Mutating a minibinder against a DUF1573 protein

The target is a DUF1573 domain-containing protein from Duncaniella, possibly a single domain of it.

Target sequence: STGLSELASDTLSETLPKVISNTNNIVDVDENIINLEKVQVGSSLHRDVLFSNIGNDTVFINKVVASCNCMELVFMEEYLKPNSDIKAILNYKADTIPESIEGTIHIFYKDFESPSVIQIKGLKIN

Starting binder sequence: VVFYNPNNSLEFMEILFVQFMEYNAEKIREIRRRLAAGDEDESPEELLEEIEEILERMERFARMYEEFRRRHLQQ

Computed backbone of the complex, before any changes:
Amino acid sequence: STGLSELASDTLSETLPKVISNTNNIVDVDENIINLEKVQVGSSLHRDVLFSNIGNDTVFINKVVASCNCMELVFMEEYLKPNSDIKAILNYKADTIPESIEGTIHIFYKDFESPSVIQIKGLKIN
Amino acid sequence: VVFYNPNNSLEFMEILFVQFMEYNAEKIREIRRRLAAGDEDESPEELLEEIEEILERMERFARMYEEFRRRHLQQ
């Protein structure tokens, strides 16, 4: 791997708002746009997300970065074998403000510069 | 490697526990089907070792969940 400090600028450019990107050619995400639809203010919900390794090498999950602390993505395994799937669980915790939901989650893989990007949409309601 | 955030709510940790157990139980069922199929390219000993590794992960997660639950119910 190429030291993380040397890749910081590339990683940062990949963490900027990048709408609806499934451009990582080694890991496929079954839904790169997750519409939570209507979510009651003050409630929490969870949703399954499937990740598939479409490459030839085992891929290790390095870190997950969400655009706010209201959402979290937790993987059921630490790595993806070639041609295999793993499940992650999205947790979303709505505050009490009835407004639209807009967020992103970036998943970084060890020794790969391109993250997976998931866009989160929805509407918080009373 | 982190399967949980110690600052998670008890509700979310309960969801993670159930999902993790169901996910790994299905993995074990898949391996059992592969054992039953008898594919010559798959070593039964290696498949059984894979099951044991999954069981060990499930046991570790269960102990972590019990500790997490105990701490949150006490405070």
């Amino acid at each position: 791997s190429t030291g993380l400090s040397e890749l910081a600028s590339d990683t940062l450019s990949e963490t900027l708002p990048k709408v609806i990107s499934n451009t990582n050619n080694i890991v496929d995400v079954d839904e790169n746009i997750i519409n939570l639809e209507k979510v009651q203010v003050g409630s929490s919900l969870h949703r399954d997300v499937l990740f598939s390794n479409i490459g030839n090498d085992t891929v290790f999950i390095n870190k997950v970065v969400a655009s706010c602390n209201c959402m979290e993505l937790v993987f059921m395994e630490e790595y993806l074998k070639p041609n295999s799937d793993i499940k992650a669980i999205l947790n979303y915790k709505a505050d009490t403000i009835p407004e639209s939901i807009e967020g992103t989650i970036h998943i970084f893989y060890k020794d790969f510069e391109s993250p997976s990007v998931i866009q989160i949409k929805g509407l918080k309601i009373n | 490697v982190v399967f949980y955030n110690p600052n998670n709510s008890l509700e979310f940790m309960e969801i993670l526990f159930v999902q993790f157990m169901e996910y790994n139980a299905e993995k074990i069922r898949e391996i059992r089907r592969r054992l039953a199929a008898g594919d010559e390219d798959e070593s039964p000993e290696e498949l059984l070792e894979e099951i044991e590794e999954i069981l060990e992960r499930m046991e570790r997660f269960a102990r972590m969940y019990e500790e997490f639950r105990r701490r949150h119910l006490q405070q």

All structures and binding changes here are computed predictions, not laboratory measurements.

Mutant 1. What do V1->K, I15->Q, Q19->Y and F20->Y do to the starting binder, the first baseline?

Result: Predicted binding is essentially unchanged, so the baseline stays. Y19 keeps the hydrogen bond to target K87 and adds one to D48, while Y20 still rests on target M76. Q15 gives up packing against target H46, so gains and losses may cancel.

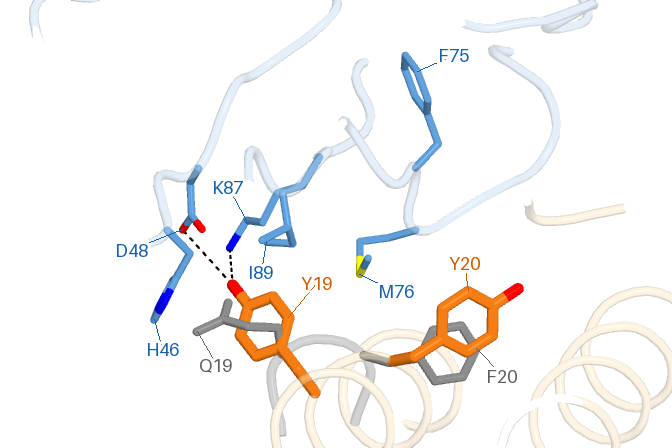
Q19->Y and F20->Y near target D48, M76 and K87, with old side chains gray, new ones orange and target residues blue. Dashes in these pictures mark polar contacts in a single prediction; a bond that most other predictions lack is treated as absent in the text.

Mutant 2. How does F20->Y fare with R57->M?

Result: The pair is predicted to diminish binding, and no reliable pose emerges. Since mutant 1 tolerates Y20, suspicion falls on removing the positive charge of binder R57, which grazes the target's acidic E77.

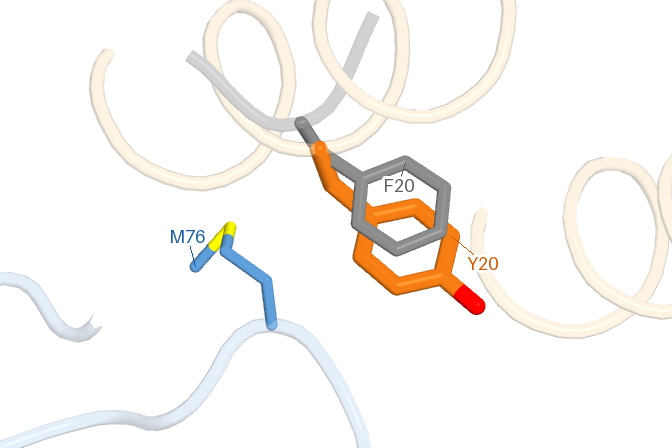
F20->Y beside target M76.

Mutant 3. What if Q19->Y is paired with F20->Q?

Result: This is a far poorer predicted binder, with no dependable placement. Mutant 1 also carries Y19, so the likelier cause is polar Q20 replacing the ring that covers the target's hydrophobic M76.

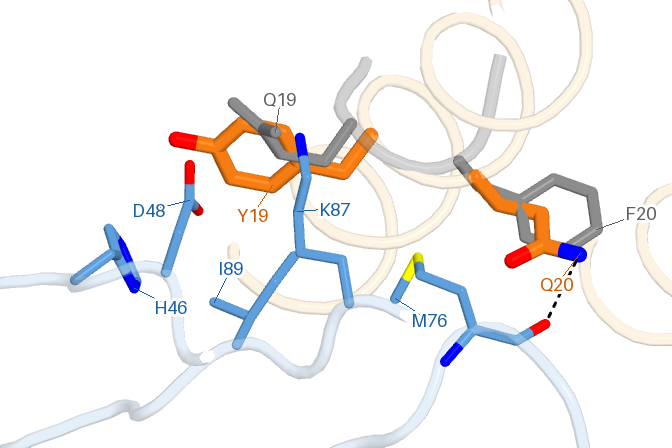
Q19->Y and F20->Q near target D48, M76 and K87.

Mutant 4. What follows from I15->K and Y23->E?

Result: They are predicted to diminish binding sharply, leaving the pose uncertain. Binder I15 normally touches target H46, while Y23 lies against target M76, E77, I86 and K87 and hydrogen-bonds to E77. Glutamate probably cannot replace that broad ring and may repel E77.

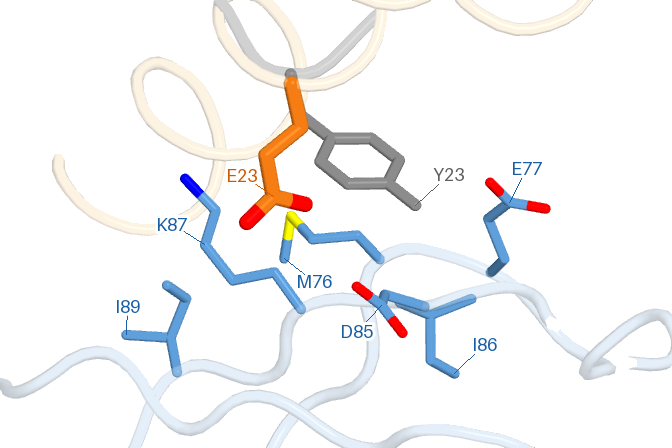
Y23->E laid onto the earlier pose, near target M76, E77 and K87.

Mutant 5. What about I15->V, L16->R, F20->W and K27->R together?

Result: The mutant is a poorer predicted binder and has no trustworthy pose. Binder L16 sits on target V74 and I89, a greasy surface that plausibly disfavors arginine, though the other mutations may contribute.

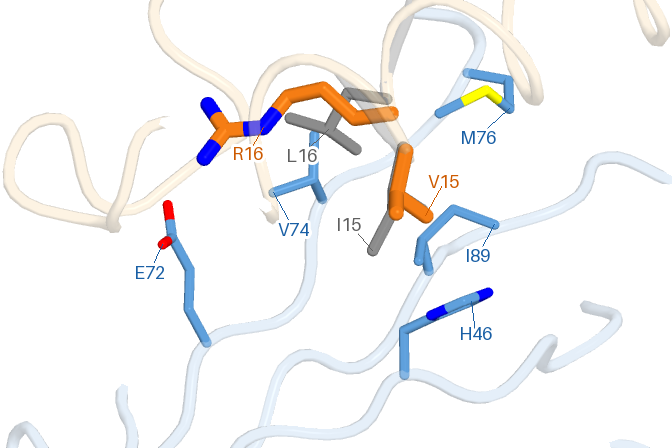
L16->R and I15->V laid onto the earlier pose, near target H46, V74 and I89.

Mutant 6. How does the binder respond to V1->A and F12->K?

Result: The model predicts greatly diminished binding and cannot place the binder reliably. Binder V1 has no lasting contact, whereas F12 covers target V74, I89 and N91. Swapping that ring for a charge is the probable cause.

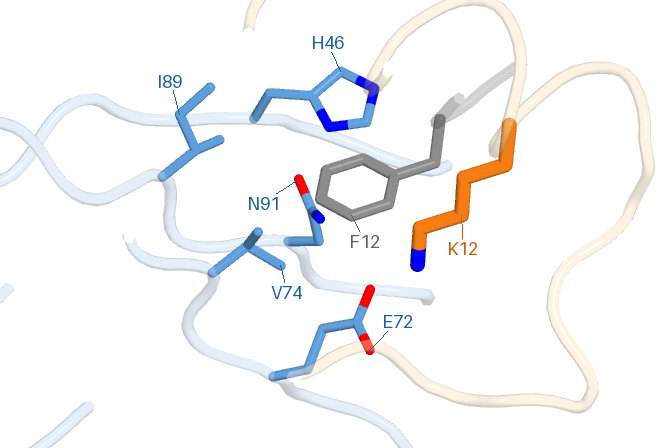
F12->K near target V74, I89 and N91.

Mutant 7. What is the effect of E14->D and Q19->K?

Result: They are predicted to boost binding, and this becomes the baseline. Binder position 19, in the first helix, trades its hydrogen bond to target K87 for a salt bridge with D48, still leaning on I89. Position 14 stays off the target, so the new charge pair is the likelier explanation.

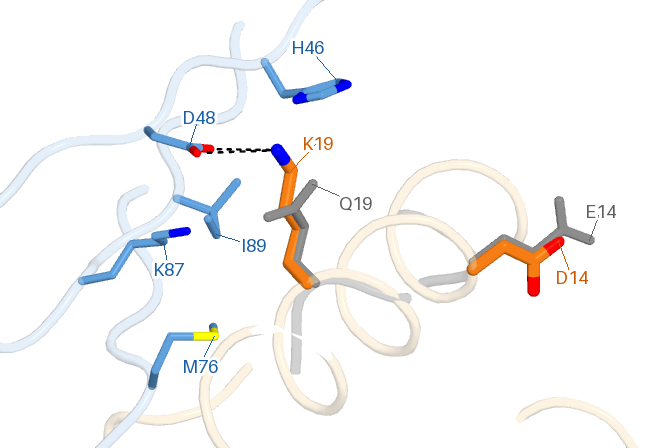
Q19->K and E14->D, with target D48, K87 and I89.

Mutant 8. Where do I15->L, K19->Y, F20->M and Y23->D lead?

Result: They give a much poorer predicted binder whose pose is unresolved. The mutations remove the charge that pairs with target D48 and both rings over M76. As in mutant 4, an acid replaces binder Y23, a recurring suspect.

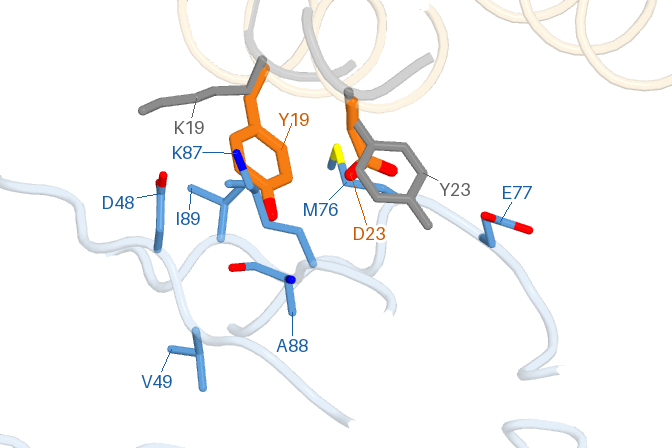
Y23->D and K19->Y laid onto the earlier pose, near target D48, M76 and E77.

Mutant 9. What happens with F3->W, N5->S, N8->M and I15->V?

Result: This better predicted binder takes over as the baseline, although the contacts hardly explain why. In the binder's N-terminal loop, W3 only skims target V74, F75 and M76, where F3 packed more firmly along F75 to E78. Binder M8 brushes target E72 and V74, V15 stays on H46, and F12 gains contact with E72.

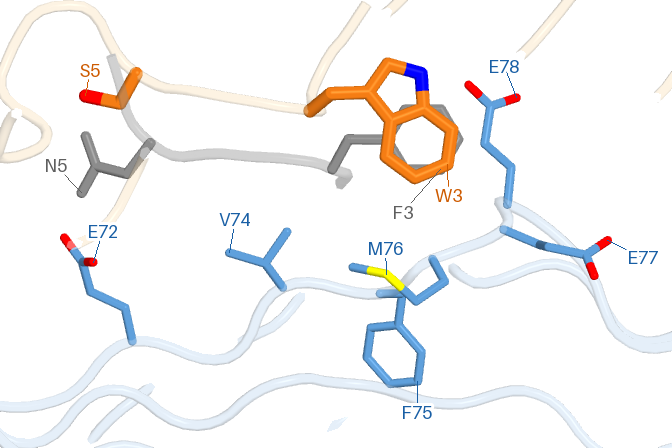
F3->W and N5->S near target E72, V74, F75 and M76.

Mutant 10. How do V15->F, K19->E, A25->S and R32->E compare?

Result: The set is predicted to boost binding and is carried forward. The larger F15 spans target H46 and I89, while E19 switches the salt bridge from target D48 to K87. With both partners nearby, position 19 can apparently use either charge. Binder W3 now hydrogen-bonds to the backbone of target F75, and Y23 to that of K87, while S25 and E32 make no steady contact. No single mutation can be credited.

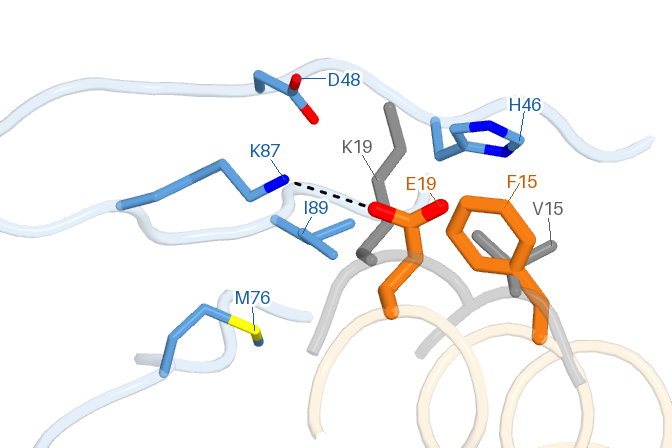
K19->E and V15->F near target H46, D48, K87 and I89.

Mutant 11. What comes of W3->L and E19->L?

Result: Together they are predicted to diminish binding severely. Binder L19 still meets target I89 but cannot pair with K87. L3 lacks tryptophan's ring NH and bulk, losing the bond to target F75 and the packing on E78. Either loss could matter.

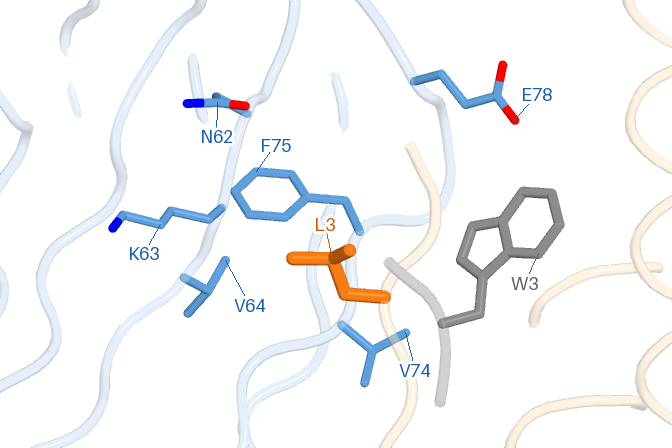
W3->L near target V64, V74, F75 and E78.

Mutant 12. What do N7->L and R60->H change?

Result: The mutant is a far poorer predicted binder. Binder position 7 trades its backbone hydrogen bond to target K93 for packing on C70, M71 and E72. H60, in the second helix, drops arginine's salt bridge to target E78. Binder W3 also loses its hold, so the new packing apparently cannot repay the losses.

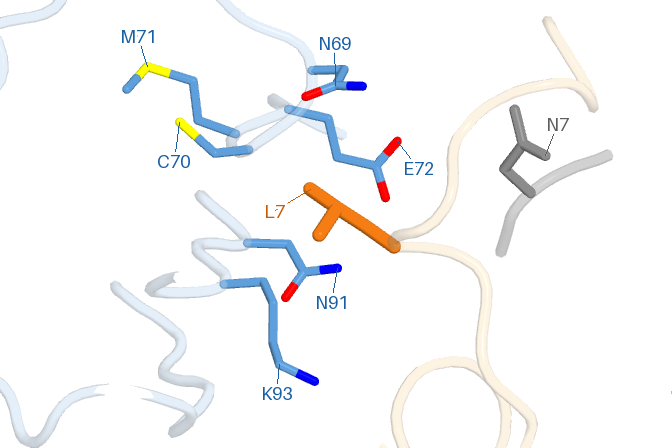
N7->L near target C70, M71, E72 and K93, with the old binder laid onto the new pose.

Mutant 13. What about V1->M with M64->Q?

Result: A better predicted binder emerges and becomes the baseline. Binder V1 had no stable contact, but the longer methionine reaches target I61 and E78, and binder R57 gains a salt bridge to E78. Q64 stays clear of the target, which points to M1 without isolating it.

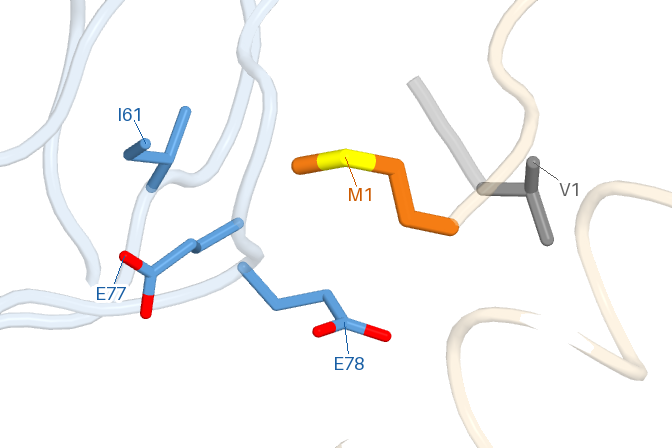
V1->M near target I61 and E78.

Mutant 14. How do N7->S and F68->A fare?

Result: They are predicted to diminish binding. Binder S7 keeps the backbone bond to target K93, and position 68 has no steady target contact before or after. Yet binder W3 slips off target V74, F75 and E78, suggesting an indirect effect.

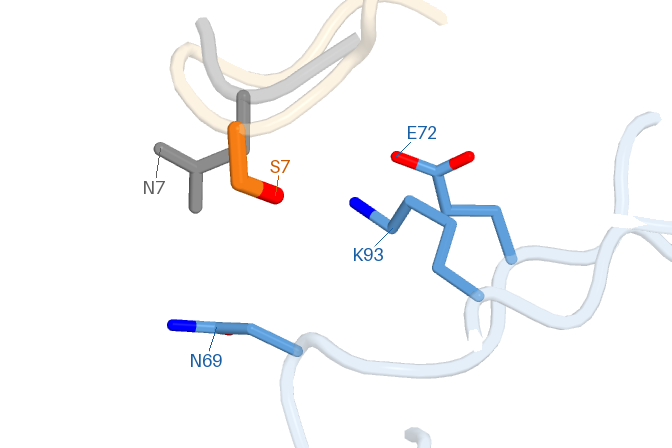
N7->S near target N69, E72 and K93.

Mutant 15. What if F68->A comes with E30->R?

Result: This makes a much poorer predicted binder, though neither position engages the target. Binder W3 again leaves target V74 and F75, and M1 leaves I61. The shared F68->A may loosen the binder's own packing, but the contacts do not establish that.

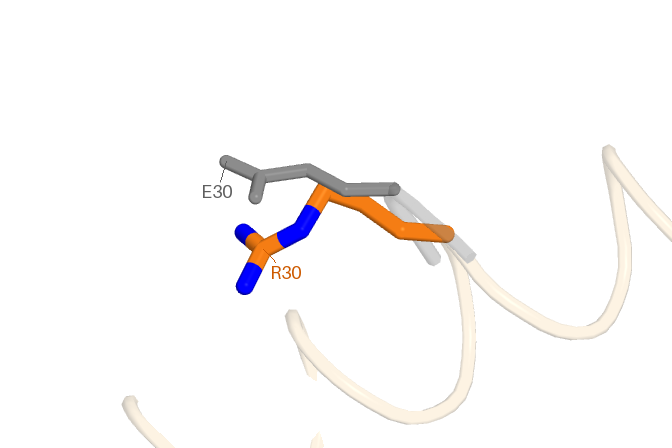
E30->R, with no target residue close enough to draw.

Mutant 16. What do Y4->M and D41->G do?

Result: Predicted binding stays about level, and the baseline is kept. Both positions lie in binder loops and make no persistent target contact, which may explain their tolerance.

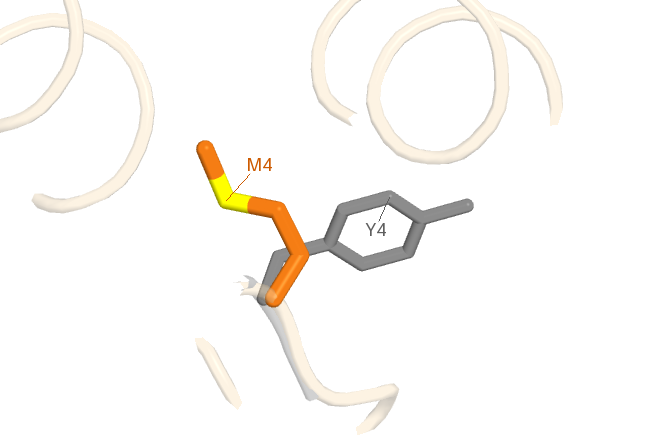
Y4->M, with no target residue within drawing range.

Mutant 17. What is the outcome of E11->V, F12->A, K27->A and R57->Y?

Result: They are predicted to diminish binding greatly, and the pose shifts. Small A12 abandons target H46, V74 and I89. Y57 packs on target M76, E77 and E78 and bonds to the F75 backbone, but forfeits salt bridges to both glutamates. Binder positions 11 and 27 lose only faint contacts, so the missing ring and charge probably dominate.

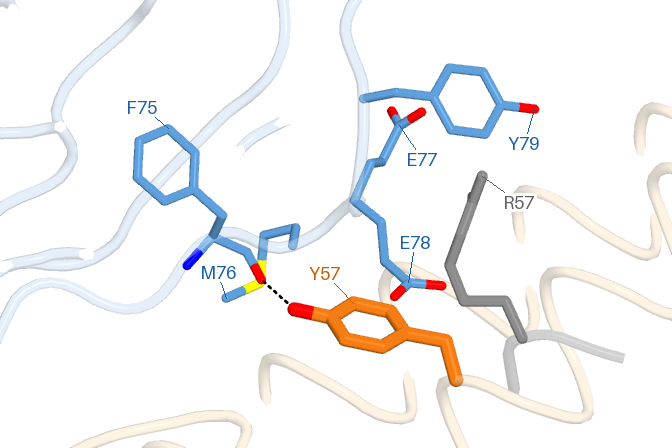
R57->Y near target F75, M76, E77 and E78.

Mutant 18. How does the baseline take N7->M, M8->K, F15->N and L16->I?

Result: It becomes a far poorer predicted binder with no settled pose. All four binder positions had touched the target: N7 at K93, M8 at E72, F15 at H46 and I89, and L16 at V74 and I89. Disturbing this whole stretch at once may be too much.

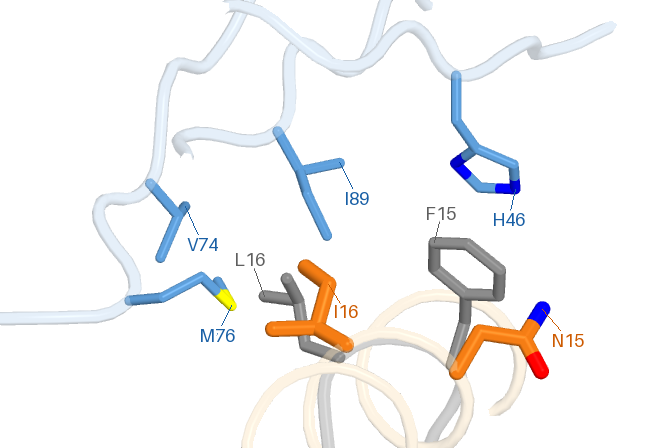
L16->I and F15->N laid onto the earlier pose, near target H46, V74 and I89.

Mutant 19. What does N7->S do alongside D41->G?

Result: Predicted binding is little changed, and the baseline stands. Binder S7 retains the backbone bond to target K93 and adds a hydrogen bond to E72. This tolerance strengthens the case against F68->A in mutant 14.

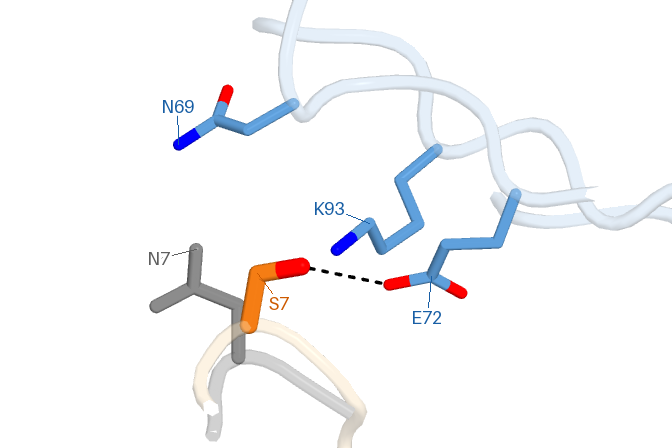
N7->S beside target E72 and K93.

The best design is mutant 13, which also carries the mutations of mutants 7, 9 and 10. It is a far better predicted binder than the start, with a confidently modelled interface.

Final binder sequence: MVWYSPNMSLEFMDFLFVEFMEYNSEKIREIERRLAAGDEDESPEELLEEIEEILERMERFARQYEEFRRRHLQQ

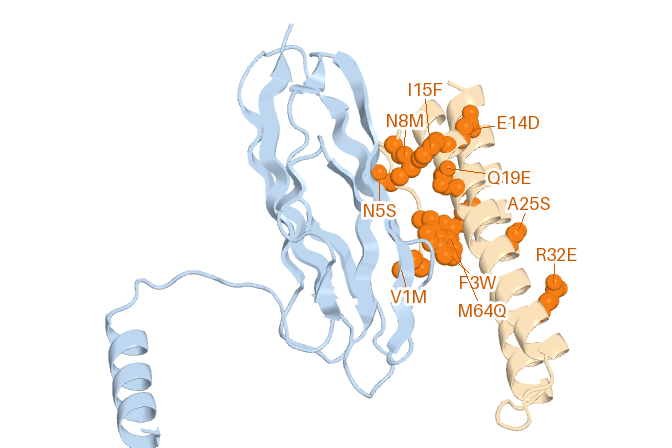
The final complex, with the target pale blue, the binder pale orange and side chains that differ from the start as orange spheres.

The predictions favor a first helix that covers the target's strands with hydrophobic side chains: F12, F15 and L16 over target H46, V74 and I89, and the rings of F20 and Y23 over M76. Binder Y23 also hydrogen-bonds to target E77 and K87, and position 19 does best with a charge that pairs with target K87 or D48.

Around this core, they favor binder M1 reaching target I61, W3 bonding to the F75 backbone, and N7 or S7 holding K93. From the second helix, R57 and R60 complement the target's acidic E77 and E78, while E50 pairs with target K81.

The predictions argue against small or charged residues at binder position 12, arginine at 16, glutamine at 20, acids at 23, and removing R57, R60 or the noncontacting F68. Every mutant combines several mutations, so these preferences remain inferences.